# A minibinder for a bacterial glycosidase, variant by variant

The starting design is a 90-residue minibinder that lays one of its strands against a loop-rich surface of a bacterial glycosidase.

Target sequence: MLTGLLSGCVDGNSPSGSQEGVVKADPRYSECNLPDVNERGPIAAGLYISGTLPEGYWLMKPERKMHYKGDGIYQLIYSEKAGAVTMQFATMNWNPQFTVTGLELPLNQAKTLKKGGMDKNTKVVIPADGKYVWTIQIGPDKKAIAAMVAPCK

Starting binder sequence: MSEKEKEILKYFRFKIKAKNGSIHEVMWPFPPYDPKTKKTKVSHPFDAELAKLSKQPLDEKEFLKKAKKLVEKRGFKVLSVEPEEEIIED

Structure prediction before any mutation:
Amino acid sequence: MLTGLLSGCVDGNSPSGSQEGVVKADPRYSECNLPDVNERGPIAAGLYISGTLPEGYWLMKPERKMHYKGDGIYQLIYSEKAGAVTMQFATMNWNPQFTVTGLELPLNQAKTLKKGGMDKNTKVVIPADGKYVWTIQIGPDKKAIAAMVAPCK
Amino acid sequence: MSEKEKEILKYFRFKIKAKNGSIHEVMWPFPPYDPKTKKTKVSHPFDAELAKLSKQPLDEKEFLKKAKKLVEKRGFKVLSVEPEEEIIED
């Protein structure tokens, strides 16, 4: 079974077929050490990551509440299992709710967002168990600017 | 004359136990819609039961009965349910 037919190149990222909505990432989007700030962000109720996540499939979990980092940046550092995740960013009552433009979010790539809703879920492929930072930035007008998922070191 | 609007977010906190024994909490807004807009939001294309429950004009007792049943259908044991309120201030 250790033949030369074994493909050792397994790309855990989504194929490069979706470039819709790509924007330049703010360096903070991939930082796992940004401090919390003692103020509410533009979406005062807070934002959650909800989806086909373990032990809480589409239900809102307190542990999936993002932390506000200032400048409209919300982040969650979470120990993820390898696999495909289908998700959205939302308040607890889903108003507002956001999905990534193109409905695919490759790791380390910042993309714009659109209003979420039925059939508008973002796919993220987690290539390996480990800690990841999920980021969404919200403007002062309460519209989403960009989101990104990146591994933490 | 101009008042800072306060939002009150009401929800139930369910403490649930997975088959592997782990304990989790989930939050479920009640009423399951935005009271200011009178609209529910649904984002679960593979979970029509969650979408349907969120659109029903249920009283609290009926909501809790159906919500517990749905959580249990998904393989969790409901350990407790507590009402919660959060005041949202800018």

All structures and binding effects described here come from computation, not from measurement.

On the binder's second strand, Met27 pairs its backbone with target Met60 and nestles among target Tyr48, Lys61, Pro62 and Met92. Binder Val26 and Trp28 rest on target Leu59, while binder Leu9 and Tyr11, on the first strand, meet target Met92. From the third strand, binder Glu86 forms salt bridges with target Arg40 and Lys65.

Each variant makes substitutions in the current lead, the best binder so far.

## 1. Lys77Glu/Ile87Asn

True or false: relative to the starting design, Lys77Glu/Ile87Asn would favor binding? True, by prediction, and this variant becomes the current lead.

Both positions lie on the binder's third strand, where neither lysine nor glutamate at 77 holds a lasting target contact. Ile87 only grazes target Arg40, whereas Asn87 hydrogen-bonds to it through the binder's backbone. Binder Ile88 loses target Ala44. The new bond may help, but it requires no particular side chain, and neither substitution can be credited alone.

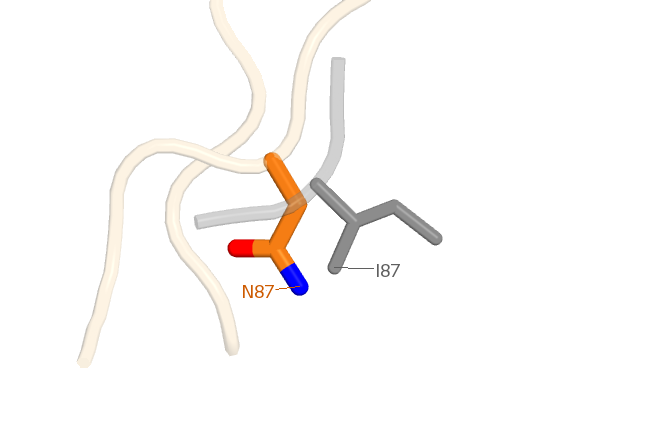
Ile87Asn, with the old side chain gray and the new one orange; target residues, blue in close-ups, are too distant to appear here. In every panel, a dashed line is a polar contact in that particular model; the discussion ignores those that don't recur across predictions.

## 2. Pro29Ile/Ala51Glu

Does Pro29Ile/Ala51Glu bind more tightly or more loosely than the current lead? Far more loosely, the prediction says.

Binder Pro29, on the second strand, sits against target Met92 and Asn93, while Ala51, in the binder's first helix, has no stable contact. The variant cannot be placed reliably on the target. Proline's ring may hold the strand in a useful shape, though the new charge at 51 could also contribute.

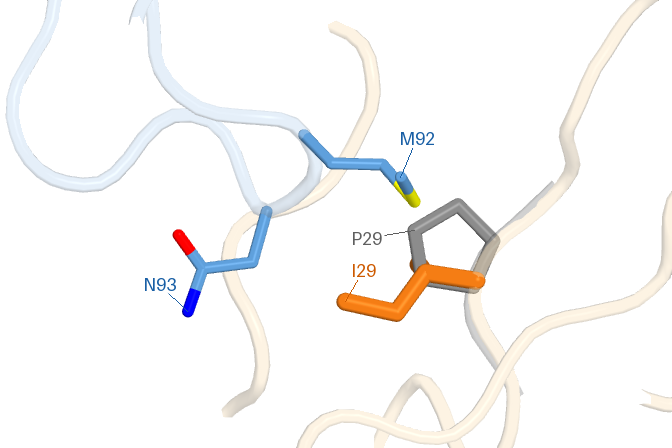
Pro29Ile beside target Met92 and Asn93.

## 3. Glu25Ser/Trp28Val

Following Glu25Ser/Trp28Val, how does the binder compare with the current lead? It is predicted to bind far worse.

In the lead, binder Glu25 leans on target Pro62 and binder Trp28 on target Leu59. Shrinking both second-strand side chains may remove too much contact surface, but no dependable bound structure emerges to show which matters.

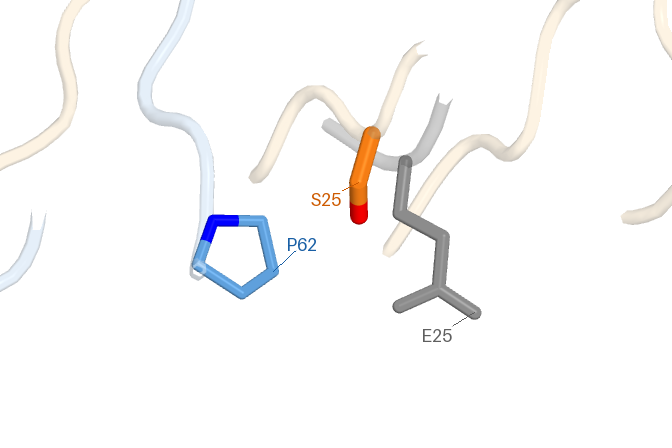
Glu25Ser near target Pro62, with the variant overlaid on the earlier design's pose.

## 4. Glu86Ile

Which direction does affinity move with Glu86Ile? Steeply downward, as computed.

In the current lead, third-strand Glu86 forms a salt bridge with target Lys65. Isoleucine cannot pair with that positive charge, and the variant's position on the target becomes uncertain. This substitution stands alone, so it accounts for the drop, probably through the lost charge pair.

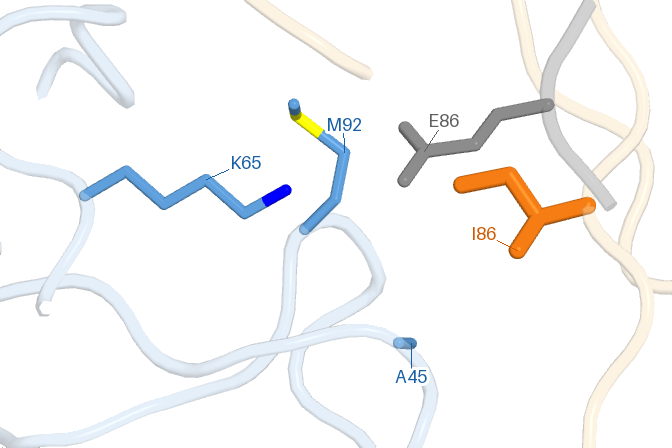
Glu86Ile with target Ala45, Lys65 and Met92.

## 5. Val26Asp/Phe76Trp

Val26Asp/Phe76Trp would impair recognition of the target: true? True, predicted recognition is impaired.

Binder Asp26 still meets target Leu59, but sets a carboxylate against a nonpolar side chain, which is probably costly. In a binder loop, Phe76 touches target Glu55 and Tyr57, whereas the bulkier Trp76 touches target Gly56, Tyr57 and Leu59. Binder Leu9 and Tyr11 also leave target Met92, and binder His24 loses a hydrogen bond to target Lys61. Either substitution could be behind this wider disturbance.

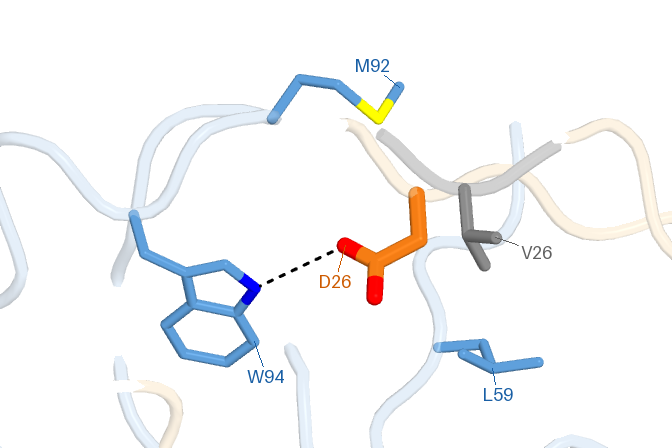
Val26Asp with target Leu59, Met92 and Trp94, the old binder overlaid on the new pose.

## 6. Leu9Val/Phe46Leu

True or false: Leu9Val/Phe46Leu would favor binding? False; it is predicted to disfavor binding strongly.

Binder Leu9 reaches target Met92, and Phe46, in a binder loop, lies against target Trp58. Both replacements remain hydrophobic but are smaller and differently shaped, so they may fit less snugly. Without a trustworthy model of the complex, that remains a guess.

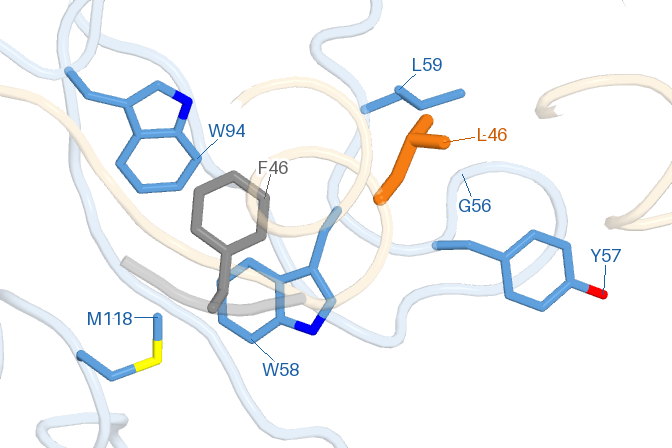
Phe46Leu overlaid on the earlier design's pose, near target residues including Trp58, Trp94 and Met118.

## 7. Glu25Gln/Glu89Gln

Does Glu25Gln/Glu89Gln hold the target more tightly or more loosely than the current lead? Much more loosely, according to the calculation.

Binder Glu25 contacts target Pro62, while Glu89, near the binder's end, only brushes target Arg40. The variant finds no convincing placement. Glutamine preserves size but removes charge, so electrostatics may matter at one or both positions, although the direct contacts do not explain so large a loss.

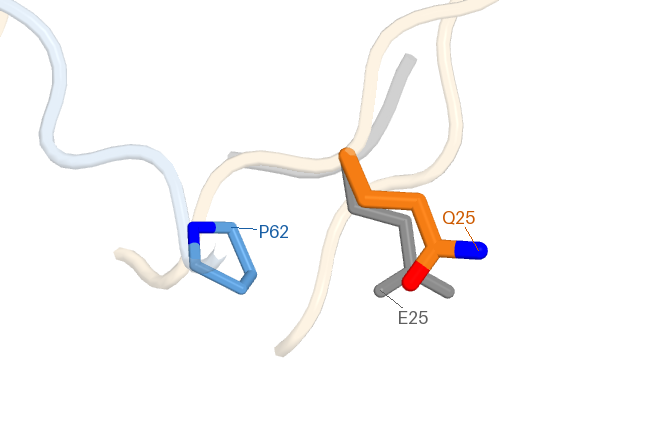
Glu25Gln beside target Pro62, with the variant superimposed on the earlier design's pose.

## 8. Phe46Pro

Following Phe46Pro, how does binding compare with that of the current lead? It is predicted to be better, and the substitution is carried forward.

Binder Pro46 keeps phenylalanine's contact with target Trp58 and adds target Gln88, Trp94 and Asn121. Other residues engage too: the backbone of binder His44 hydrogen-bonds to target Gln97, binder Asp47 settles against target Trp58, and binder Arg74 hydrogen-bonds to the backbone of target Tyr57. Proline restricts the backbone and stacks well on aromatic rings, so it plausibly shapes this loop to fit the target's tryptophans.

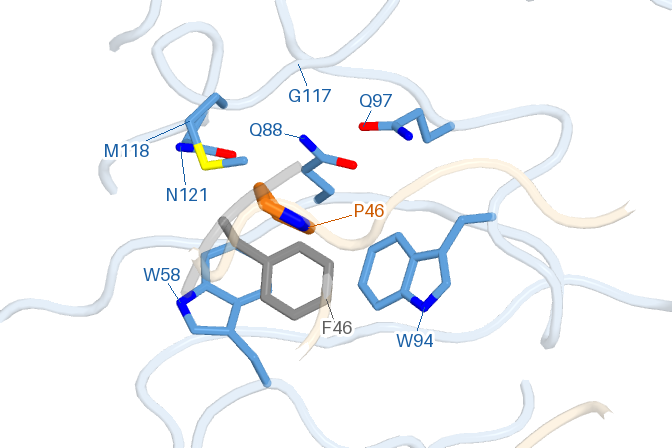
Phe46Pro among target residues including Trp58, Gln88, Trp94 and Asn121.

## 9. Arg13Ile/His24Tyr

Which way does affinity move with Arg13Ile/His24Tyr? Predicted affinity stays about where it is, and the lead is unchanged.

First-strand Arg13 has only a marginal contact with target Pro62, which isoleucine gives up. Binder Tyr24 rests on target Glu55 as histidine does, but replaces the hydrogen bond to target Lys61 with packing. Binder Phe76 shifts from target Glu55 to Gly56. These exchanges may roughly cancel.

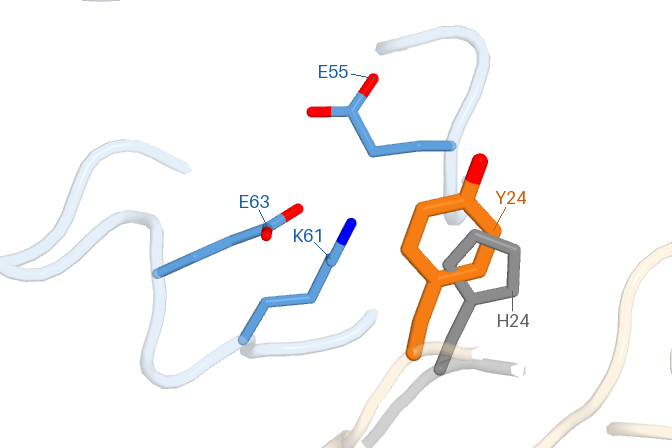
His24Tyr with target Glu55, Lys61 and Glu63.

## 10. Tyr11Leu/His44Met

Is it true that Tyr11Leu/His44Met would impair recognition? Yes, modelled binding is weaker.

Binder Leu11 keeps tyrosine's contact with target Met92, but in the binder's loop, Met44 merely skims target Gln97 where His44 makes a backbone hydrogen bond. Binder Met27 stops packing against target Met60, and binder Glu86 loses its salt bridge to target Lys65. Such scattered losses suggest altered seating, which either substitution might cause.

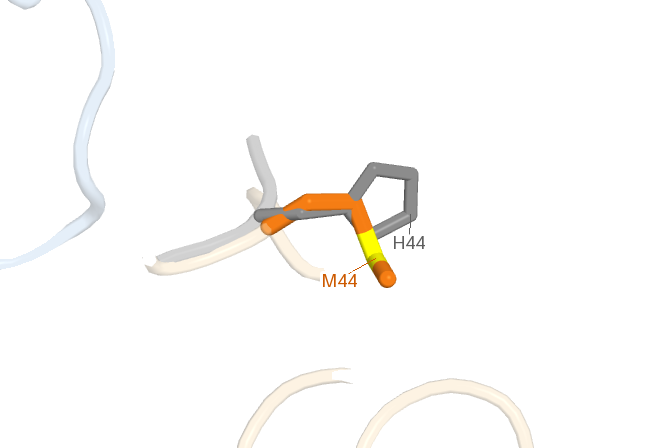
His44Met, with no target residue near enough to be drawn.

## 11. Glu25Leu/Asp90Ile

True or false: Glu25Leu/Asp90Ile would favor binding? False; computed binding is far worse.

Binder Leu25 trades firm contact with target Pro62 for glancing contacts with target Lys61, Pro62 and Glu63. The binder's terminal Asp90 brushes target Ala44 and Lys142, and isoleucine brushes only the alanine. Binder Asn87 also loses its backbone bond to target Arg40. Another large loss involving Glu25 suggests that glutamate matters there, though a second substitution accompanies it each time.

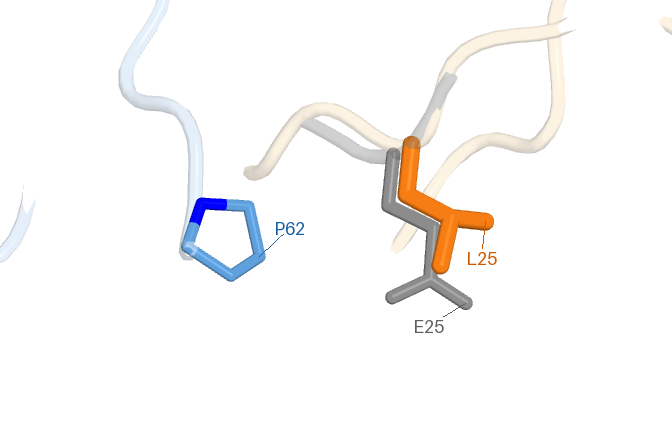
Glu25Leu next to target Pro62.

## 12. Asn87Ile

Does Asn87Ile bind more tightly or more loosely than the current lead? Neither; it is expected to bind about as well, and Asn87 stays.

The restored isoleucine keeps the backbone hydrogen bond to target Arg40, so asparagine is not needed for it in this lead. The gain in variant 1 may therefore owe something to Lys77Glu, although no contact explains how.

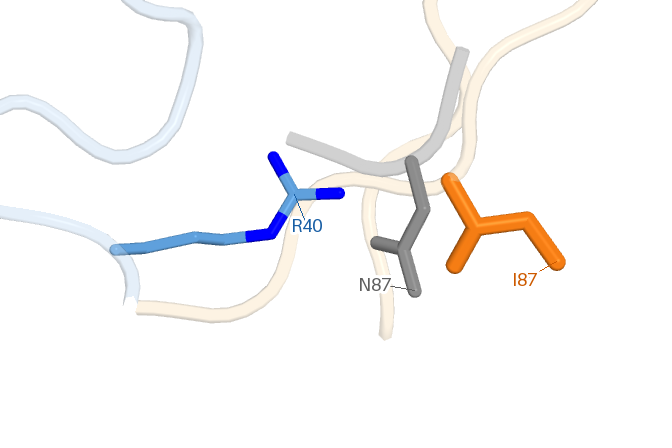
Asn87Ile beside target Arg40.

## 13. Pro46Leu/Asn87Tyr

Following Pro46Leu/Asn87Tyr, how does the binder compare with the current lead? Its predicted binding is far worse.

In the lead, binder Pro46 fits against target Trp58, Gln88, Trp94 and Asn121, and binder Asn87 bonds to target Arg40. The variant has no reliable bound arrangement. Leucine at 46 also features in variant 6, hinting that a ring suits this aromatic patch better than a branched chain, but the bulky Tyr87 may share the blame.

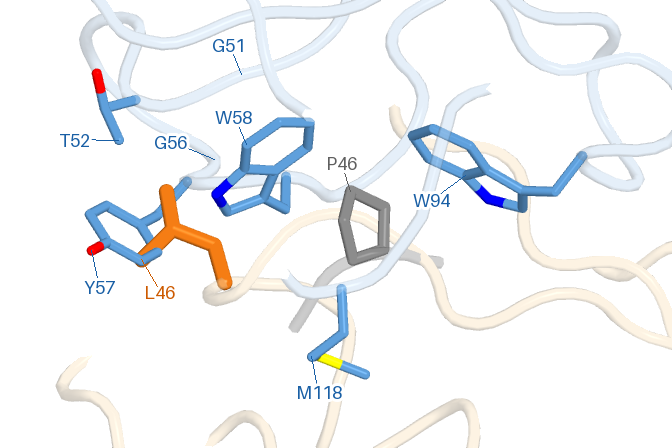
Pro46Leu overlaid on the earlier design's pose, near target residues including Tyr57, Trp58 and Trp94.

## 14. Ala48Pro

Which direction does affinity take with Ala48Pro? Computed affinity essentially stays put, so the lead stands.

At this position in the binder's first helix, alanine and proline alike only graze target Met118. Binder His44 loses its backbone bond to target Gln97 at no evident cost, suggesting that this bond is dispensable.

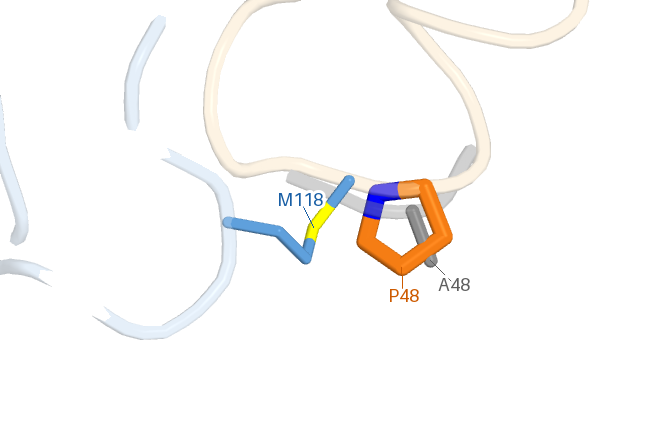
Ala48Pro near target Met118.

## 15. Trp28Ile/Ala48Pro

Trp28Ile/Ala48Pro would impair recognition of the target: true? Not true; predicted recognition improves, and both substitutions are kept.

Binder Ile28 rests on target Leu59 as tryptophan does, and binder Pro48 still only grazes target Met118. Binder Leu50 moves from target Trp58 and Leu59 to Trp94, binder Phe76 gains target Gly56, and binder Pro29 loses target Met92.

Since Ala48Pro alone is neutral, Trp28Ile probably supplies the gain, at least alongside that proline. Isoleucine favors strands and may cover target Leu59 with less crowding. The similar valine in variant 3 may be too small, or may be let down by the accompanying Glu25Ser.

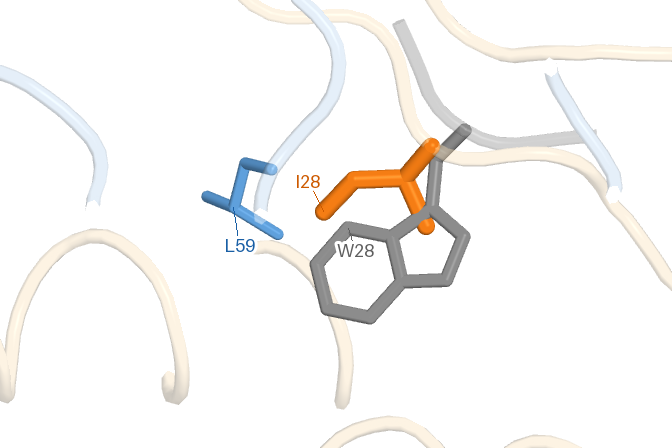
Trp28Ile against target Leu59.

## What this target wants from a binder

Variant 15 is the best overall, with far better predicted binding than the start. It carries Trp28Ile/Phe46Pro/Ala48Pro/Lys77Glu/Ile87Asn.

Final binder sequence: MSEKEKEILKYFRFKIKAKNGSIHEVMIPFPPYDPKTKKTKVSHPPDPELAKLSKQPLDEKEFLKKAKKLVEKRGFEVLSVEPEEENIED

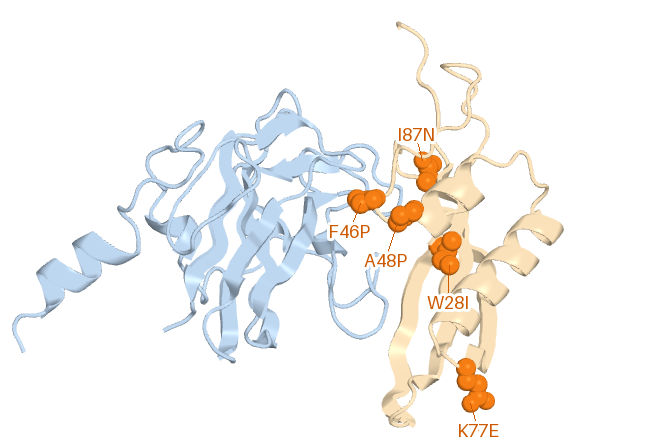
The final complex, with the target pale blue, the binder pale orange and side chains that differ from the start as orange spheres.

The predictions favor a binder strand anchored by Met27, its backbone paired with target Met60, and flanked by nonpolar Val26 and Ile28 on target Leu59. Binder Leu9, Tyr11 and Pro29 cover the target loop from Met92 to Trp94. A compact, rigid proline at binder position 46 suits target Trp58 and Trp94.

They also favor keeping binder Glu86, although its salt bridge is not among the final design's main contacts, and probably Glu25. Binder positions 13, 24, 48 and 87 tolerate some change. The clearest thing to avoid is isoleucine at 86. On the weaker evidence of paired substitutions, the predictions also disfavor aspartate at 26, leucine at 46, and replacing Glu25 or Pro29.